Fitting a nanobody to a RelE/StbE toxin

The binder covers a strand near the target's N-terminus and the helical surface beside it, where hydrophobic side chains lie among lysines and arginines. The target is a RelE/StbE replicon stabilization toxin from a Candidatus Saccharibacteria bacterium.

Target: MKAKLVFTKKAQKELGRLDAQTRKRIAIKLQYYLEQEKPLEHARPLVHSSLGSFRFRVGHYRIAFDKEGSKYVVVSVIHRKNAYKK

Starting nanobody: QVQLQESGGGLVQAGGSLRLSCAVSGSGIRLKSADWYRQAPGKQRELVASLSEDGRIDYADSVKGRFTITRDNAKNTVYLQMNSLKPEDTAVYYCHATVQNSDSSGELEWYWGQGTQVTVSS

Folding the sequences together gives this model.
Amino acid sequence: MKAKLVFTKKAQKELGRLDAQTRKRIAIKLQYYLEQEKPLEHARPLVHSSLGSFRFRVGHYRIAFDKEGSKYVVVSVIHRKNAYKK
Amino acid sequence: QVQLQESGGGLVQAGGSLRLSCAVSGSGIRLKSADWYRQAPGKQRELVASLSEDGRIDYADSVKGRFTITRDNAKNTVYLQMNSLKPEDTAVYYCHATVQNSDSSGELEWYWGQGTQVTVSS
């Protein structure tokens, strides 16, 4: 089944703060992860986190998401410097 | 269901022109932004042209002055006009679209096209 990326309003706002090049790098890398046979093997599970069940890393950014069947719901896109503040 | 179709590629002699199209279809969808990427054999996919939601346009240095990105909102379609083509422009060109689906409470979805081959012979 084909993976689908969907962004919550919070994640959309966070993406909007990024410059265009950074958004493009994130788009390319997320597509690469989702094309893998087992995409979740490239993610870190998040235990006891309100920011989602899993996290991909793209450069200095952390992409938190929940998986709902074939749908990957991105709930947060933040710089690694800010990941520890929450 | 959202579908994204690229077209307009092909074989052209150096100095020639091609116009690529990226059309997004689906019930209740609106194209918010679209970008063109390209990938030559053995190379990484690179950004060629970007059209932001706010209308800002950016081009890779290698194509500035030769390529033009435009949008037709009524058709949910983005175009890449490619003039003065060079053999170095040979690649598979991909559209990457950001789509808003009215039935999804305004959520954004990202889609990649299947790619269209552009081959420029000298």

Nothing here is measured: structures and binding effects alike are computational predictions. Numbering is sequential along each chain. A script makes substitutions in the nanobody, always building on the best design so far, the incumbent.

We begin with D35E, L108G and W110A. D35, in CDR1, forms a salt bridge with target K24. In CDR3, L108 pairs backbones with target F7 and touches Q12, while W110 rests on target L5, F7, L15 and A27. The variant is predicted to underperform the incumbent. It finds no reliable pose, perhaps because so much hydrophobic surface is gone.

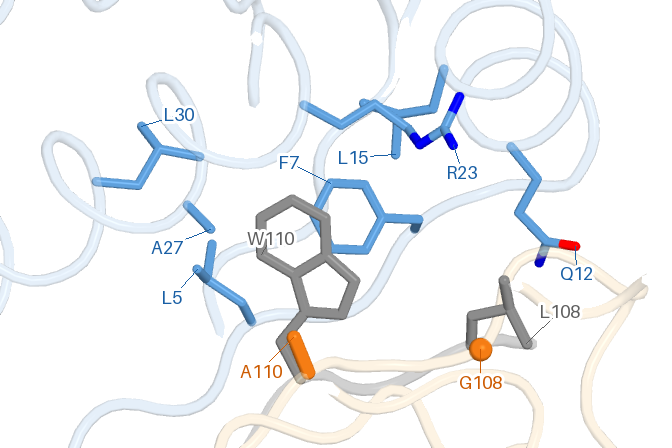
W110A and L108G on the earlier design's pose near target F7 and L15, with old side chains gray, new ones orange and target residues blue. Throughout, dashed lines are the polar contacts of just the one model drawn; the description keeps to bonds found in a majority of the models.

Next, D35E and L108M lengthen the acid facing target K24 and replace the leucine against Q12. The predicted interface becomes weaker. Even with W110 kept, the binder fails to settle; D35E, shared with the previous variant, is a suspect.

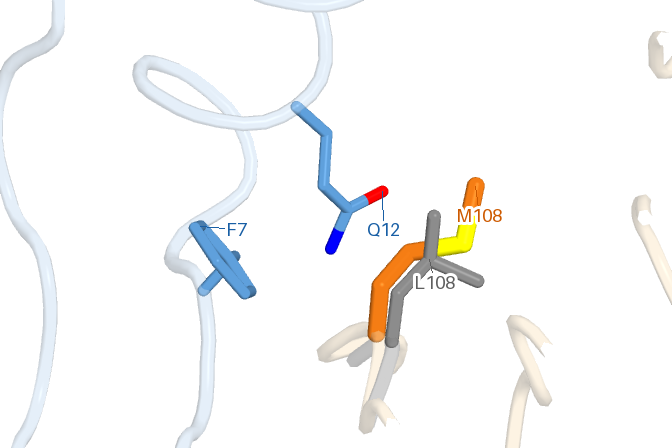
L108M beside target F7 and Q12.

S50R, W110G and Y111K change a CDR2 serine hydrogen-bonded to target K24, the tryptophan over L5 and F7, and a tyrosine against K4. This variant should bind less tightly than the incumbent. No dependable pose emerges, and adding positive charge near a basic surface while removing rings plausibly hurts.

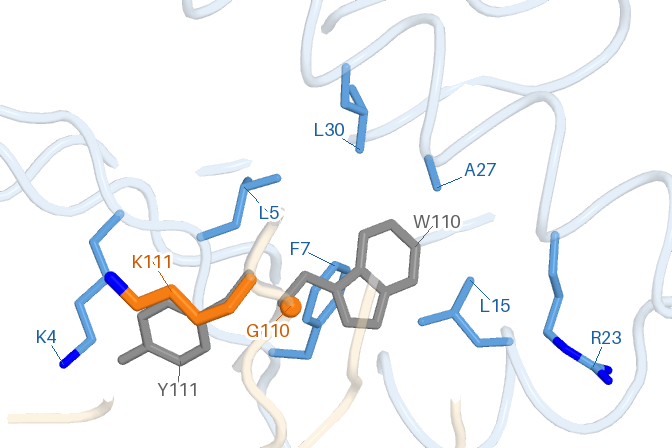
W110G and Y111K on the earlier design's pose near target K4, L5 and F7.

S104R and L108Y replace a CDR3 serine without steady contacts and the leucine at target Q12. The prediction is improved binding, and both carry forward. Y108 keeps the backbone bond and also reaches target K9, whose long side chain suits a ring. R104 lands near the like charges of target K4 and K71, making tyrosine the likelier contributor. Binder S50 switches from K24 to R23, and E107 gains a salt bridge with K71.

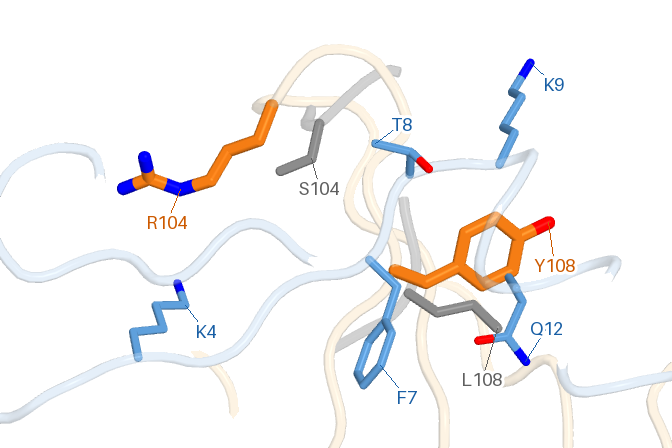
L108Y and S104R near target K4, K9 and Q12.

A34G and E107Y alter a CDR1 residue with no stable contact and the glutamate touching target V6 and K71. The pair is predicted to outperform the incumbent, and replaces it. Y107 spreads over target V6, T8 and V73, while R104 is no longer near the lysines. Covering the valines may be worth more than an exposed salt bridge.

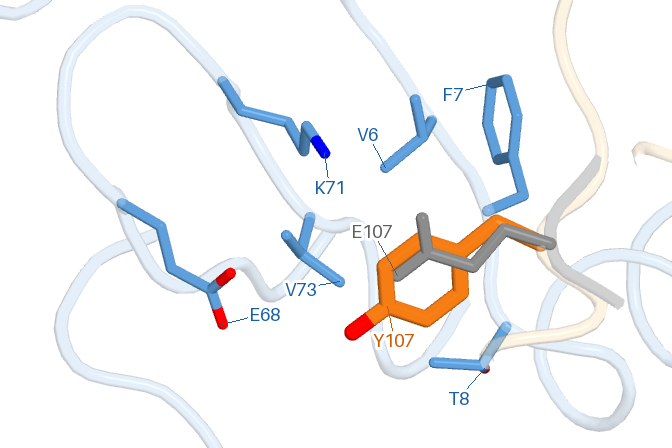
E107Y near target V6, T8 and V73.

With D58E and Y108W, the residues at stake are a CDR2 aspartate against target A20 and the tyrosine over K9 and Q12. The modelled interface becomes much weaker. E58 gains a hydrogen bond to A20 and a salt bridge with R23, but W108 loses K9, suggesting that the larger ring fits poorly.

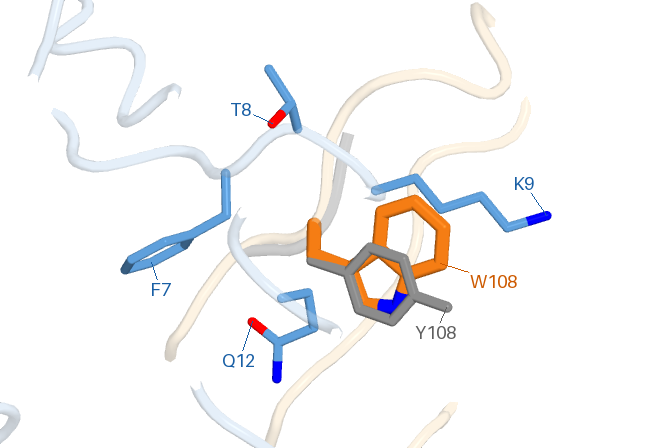
Y108W beside target K9 and Q12.

D58E, Y108R and Y111K revisit those positions and replace a tyrosine now hydrogen-bonded to target K4. The variant should bind far less tightly than the incumbent. The pose shifts, E58 and K111 hold nothing steadily, and R108 lies against target K9, where repulsion is likely.

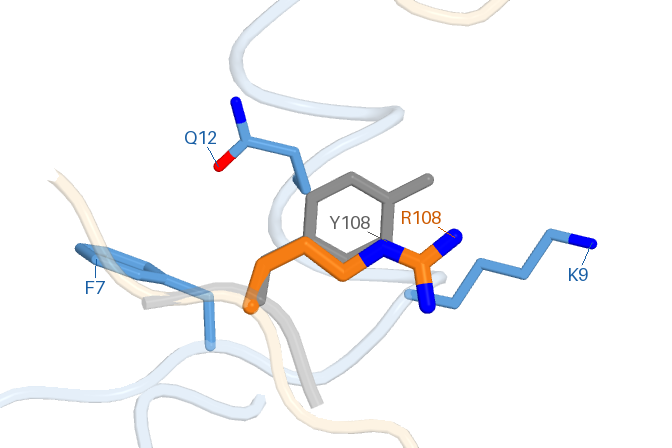
Y108R beside target F7, K9 and Q12.

D58Y, T98S and Y108F change the aspartate at target A20, a CDR3 threonine grazing Q12, and the ring over K9. Predicted binding is about the same, so the incumbent stays. F108 preserves the tyrosine's contacts, hinting that the ring matters more than its hydroxyl. New hydrogen bonds, from Y58 to target Q21 and S98 to Q12, bring no net gain.

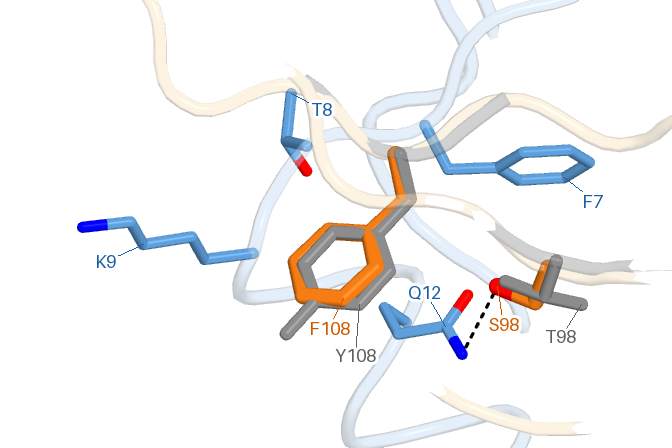
Y108F and T98S near target K9 and Q12.

Y107K and Y108M replace the rings covering target V6, T8 and V73, and K9 and Q12. This set is predicted to underperform the incumbent. K107 touches V6 and F7 but gives up T8 and V73, and M108 misses K9. Flexible chains seem to cover this surface less well.

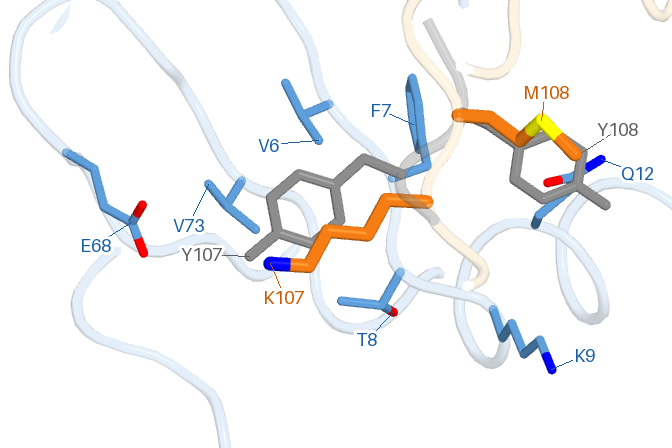
Y107K and Y108M near target V6, T8, K9 and V73.

S50N, T98A and Y108N change the serine bonded to target R23, the threonine near Q12 and the tyrosine on K9. The computed interface becomes much weaker. There is no trustworthy pose to inspect, though asparagine would offer little of the ring's packing surface.

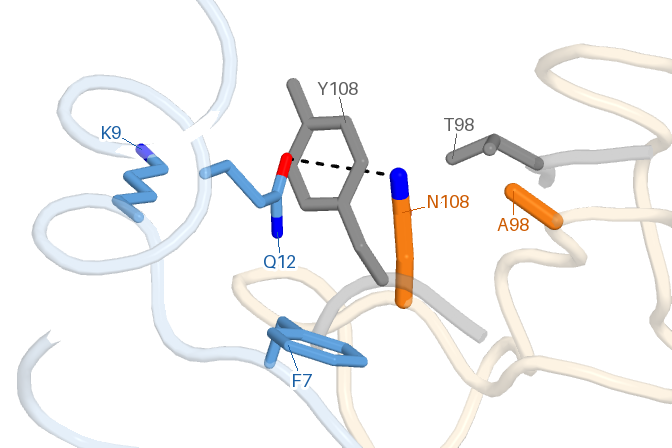
Y108N and T98A near target F7, K9 and Q12.

H96D and Y111F replace a CDR3 histidine that brushes target A27 and the tyrosine bonded to K4. The variant should bind far less tightly than the incumbent. Its placement is uncertain; burying an acid or losing the hydroxyl could be responsible.

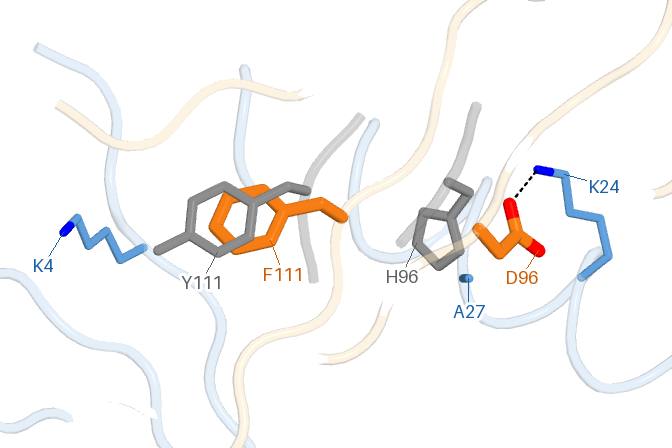
H96D and Y111F near target K4, K24 and A27.

K32Y, in CDR1, and S105P, in CDR3, change residues with no lasting target contact. The forecast is improved binding, and both are kept. Y32 settles against target Q12. P105 makes no steady contact but may stiffen the loop: neighboring G106 now pairs backbones with target K9, and R104 forms a salt bridge with E68.

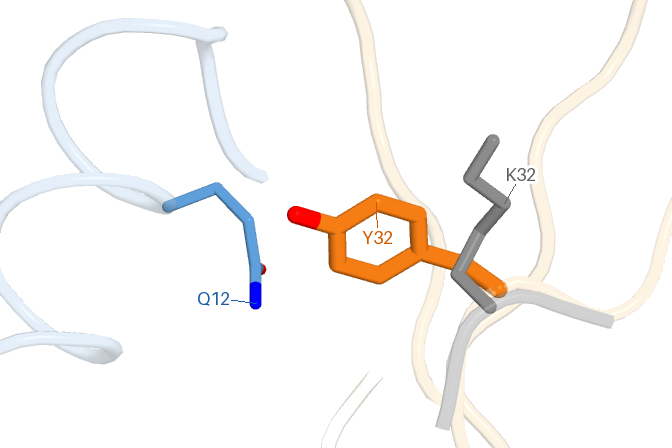
K32Y beside target Q12.

Y108W and W110L replace the ring on target K9 and Q12 and the tryptophan, which now bonds to L5's backbone as well as covering L5, F7, L15 and A27. The pair is predicted to underperform the incumbent by a wide margin. No convincing pose forms. Y108W appeared in an earlier large loss, so leucine may not be to blame.

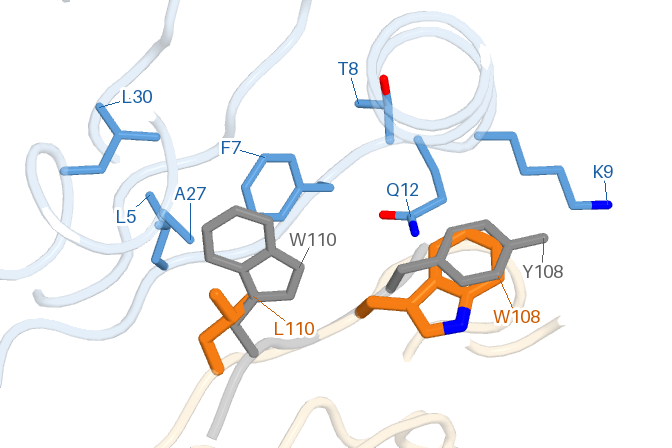
Y108W and W110L near target L5, F7, K9 and A27.

D103S, E109Y and W110V change a CDR3 aspartate without steady contacts, a glutamate that touches target V6 and forms a salt bridge with K4, and that same tryptophan. The predicted interface becomes stronger, and this is the new incumbent. Y109 lies on target A3 and V6. V110 gives up L15 and A27 but keeps L5, F7 and the backbone bond, and binder V2 pairs with target M1. Valine favors strand geometry, which may help, though no substitution is tested alone.

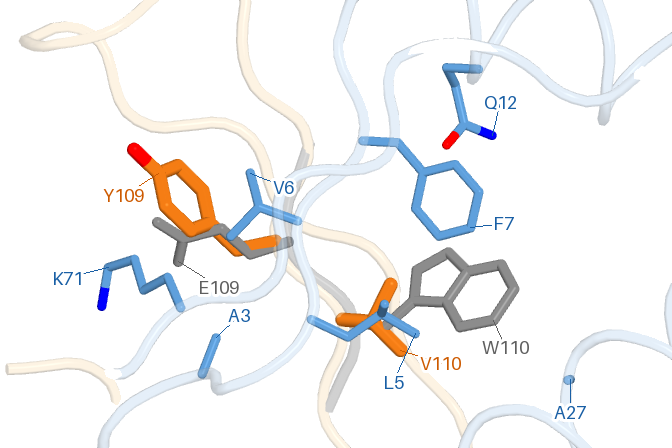
W110V and E109Y near target A3, L5, V6 and F7.

R56L and Y111D replace a CDR2 arginine, bonded to target G16's backbone but close to R23, and the tyrosine now resting on M1 and A3. The variant should bind less tightly than the incumbent. L56 holds nothing steadily. D111 gains a salt bridge with target K2, which apparently cannot repay the lost packing and the lost bonds to G16, M1 and R23.

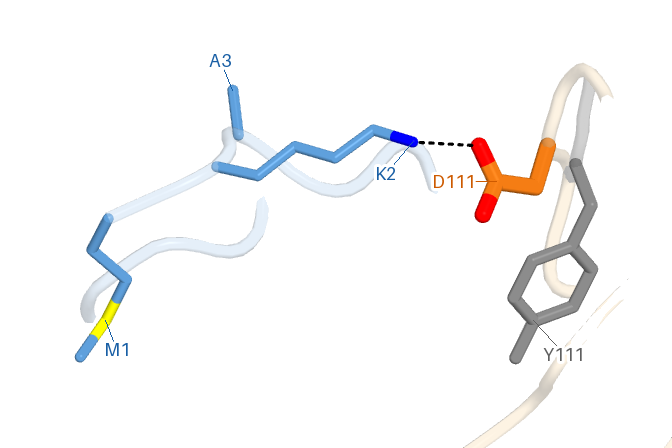
Y111D near target M1, K2 and A3.

S52A and Y109M change a CDR2 serine skimming target R23 and the ring on A3 and V6. The model points to poorer binding. A52 has no stable contact and M109 only grazes target L5 and V6, so lost ring packing is the likely cost.

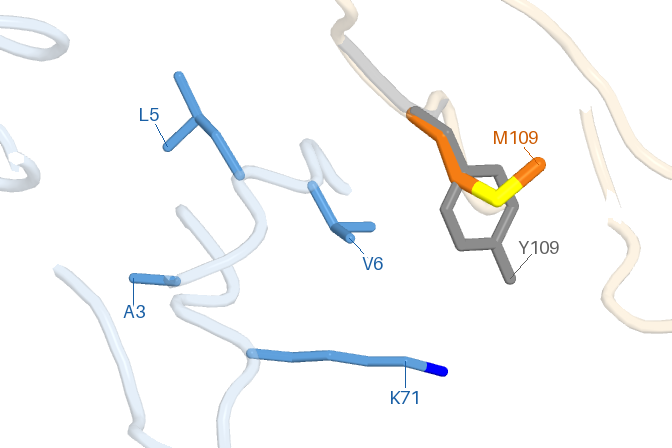
Y109M near target A3, L5 and V6.

Y108F and V110W replace the tyrosine now spanning target F7, T8, K9 and Q12 and the valine on L5 and F7. The pair is predicted to underperform the incumbent. W110 regains L15 and A27, but F108 stops packing against F7 and T8, and S50 loses R23. The bulkier residue may unsettle its neighbors.

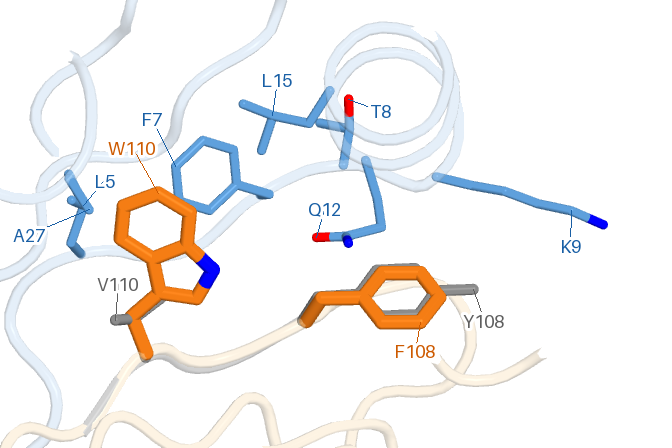
Y108F and V110W near target F7, T8, L15 and A27.

The best design therefore carries K32Y, A34G, D103S, S104R, S105P, E107Y, L108Y, E109Y and W110V. It has a confidently modelled interface and is predicted to bind far better than the start.

Final nanobody: QVQLQESGGGLVQAGGSLRLSCAVSGSGIRLYSGDWYRQAPGKQRELVASLSEDGRIDYADSVKGRFTITRDNAKNTVYLQMNSLKPEDTAVYYCHATVQNSSRPGYYYVYWGQGTQVTVSS

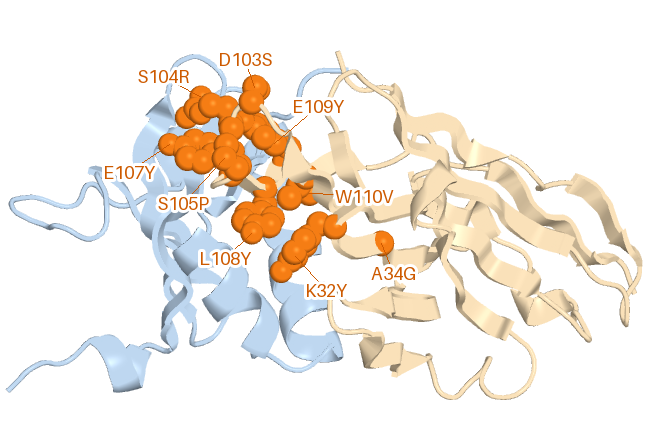
The final complex, target pale blue and binder pale orange, with side chains that differ from the start as orange spheres.

For this target, the predictions favor a CDR3 that runs along the exposed strand, with backbone bonds from binder positions 106, 108 and 110 to target K9, F7 and L5. They favor tyrosines at 107, 108, 109 and 111, covering the target from M1 to Q12, with another at 32 against Q12. Position 110 suits a hydrophobic residue, valine in the final setting. On the helical side, binder Y37, L47 and W112 supply packing, while S50 and R56 supply hydrogen bonds.

The predictions discourage trading the CDR3 tyrosines for flexible or charged side chains, putting tryptophan at 108, stripping 110 to alanine or glycine, and adding positive charge beside target K4 or K9 from positions 111 or 108. Because the substitutions come in groups, these preferences are inferences, but the designs predicted to bind best cover this basic target's strand with rings, even at the cost of salt bridges.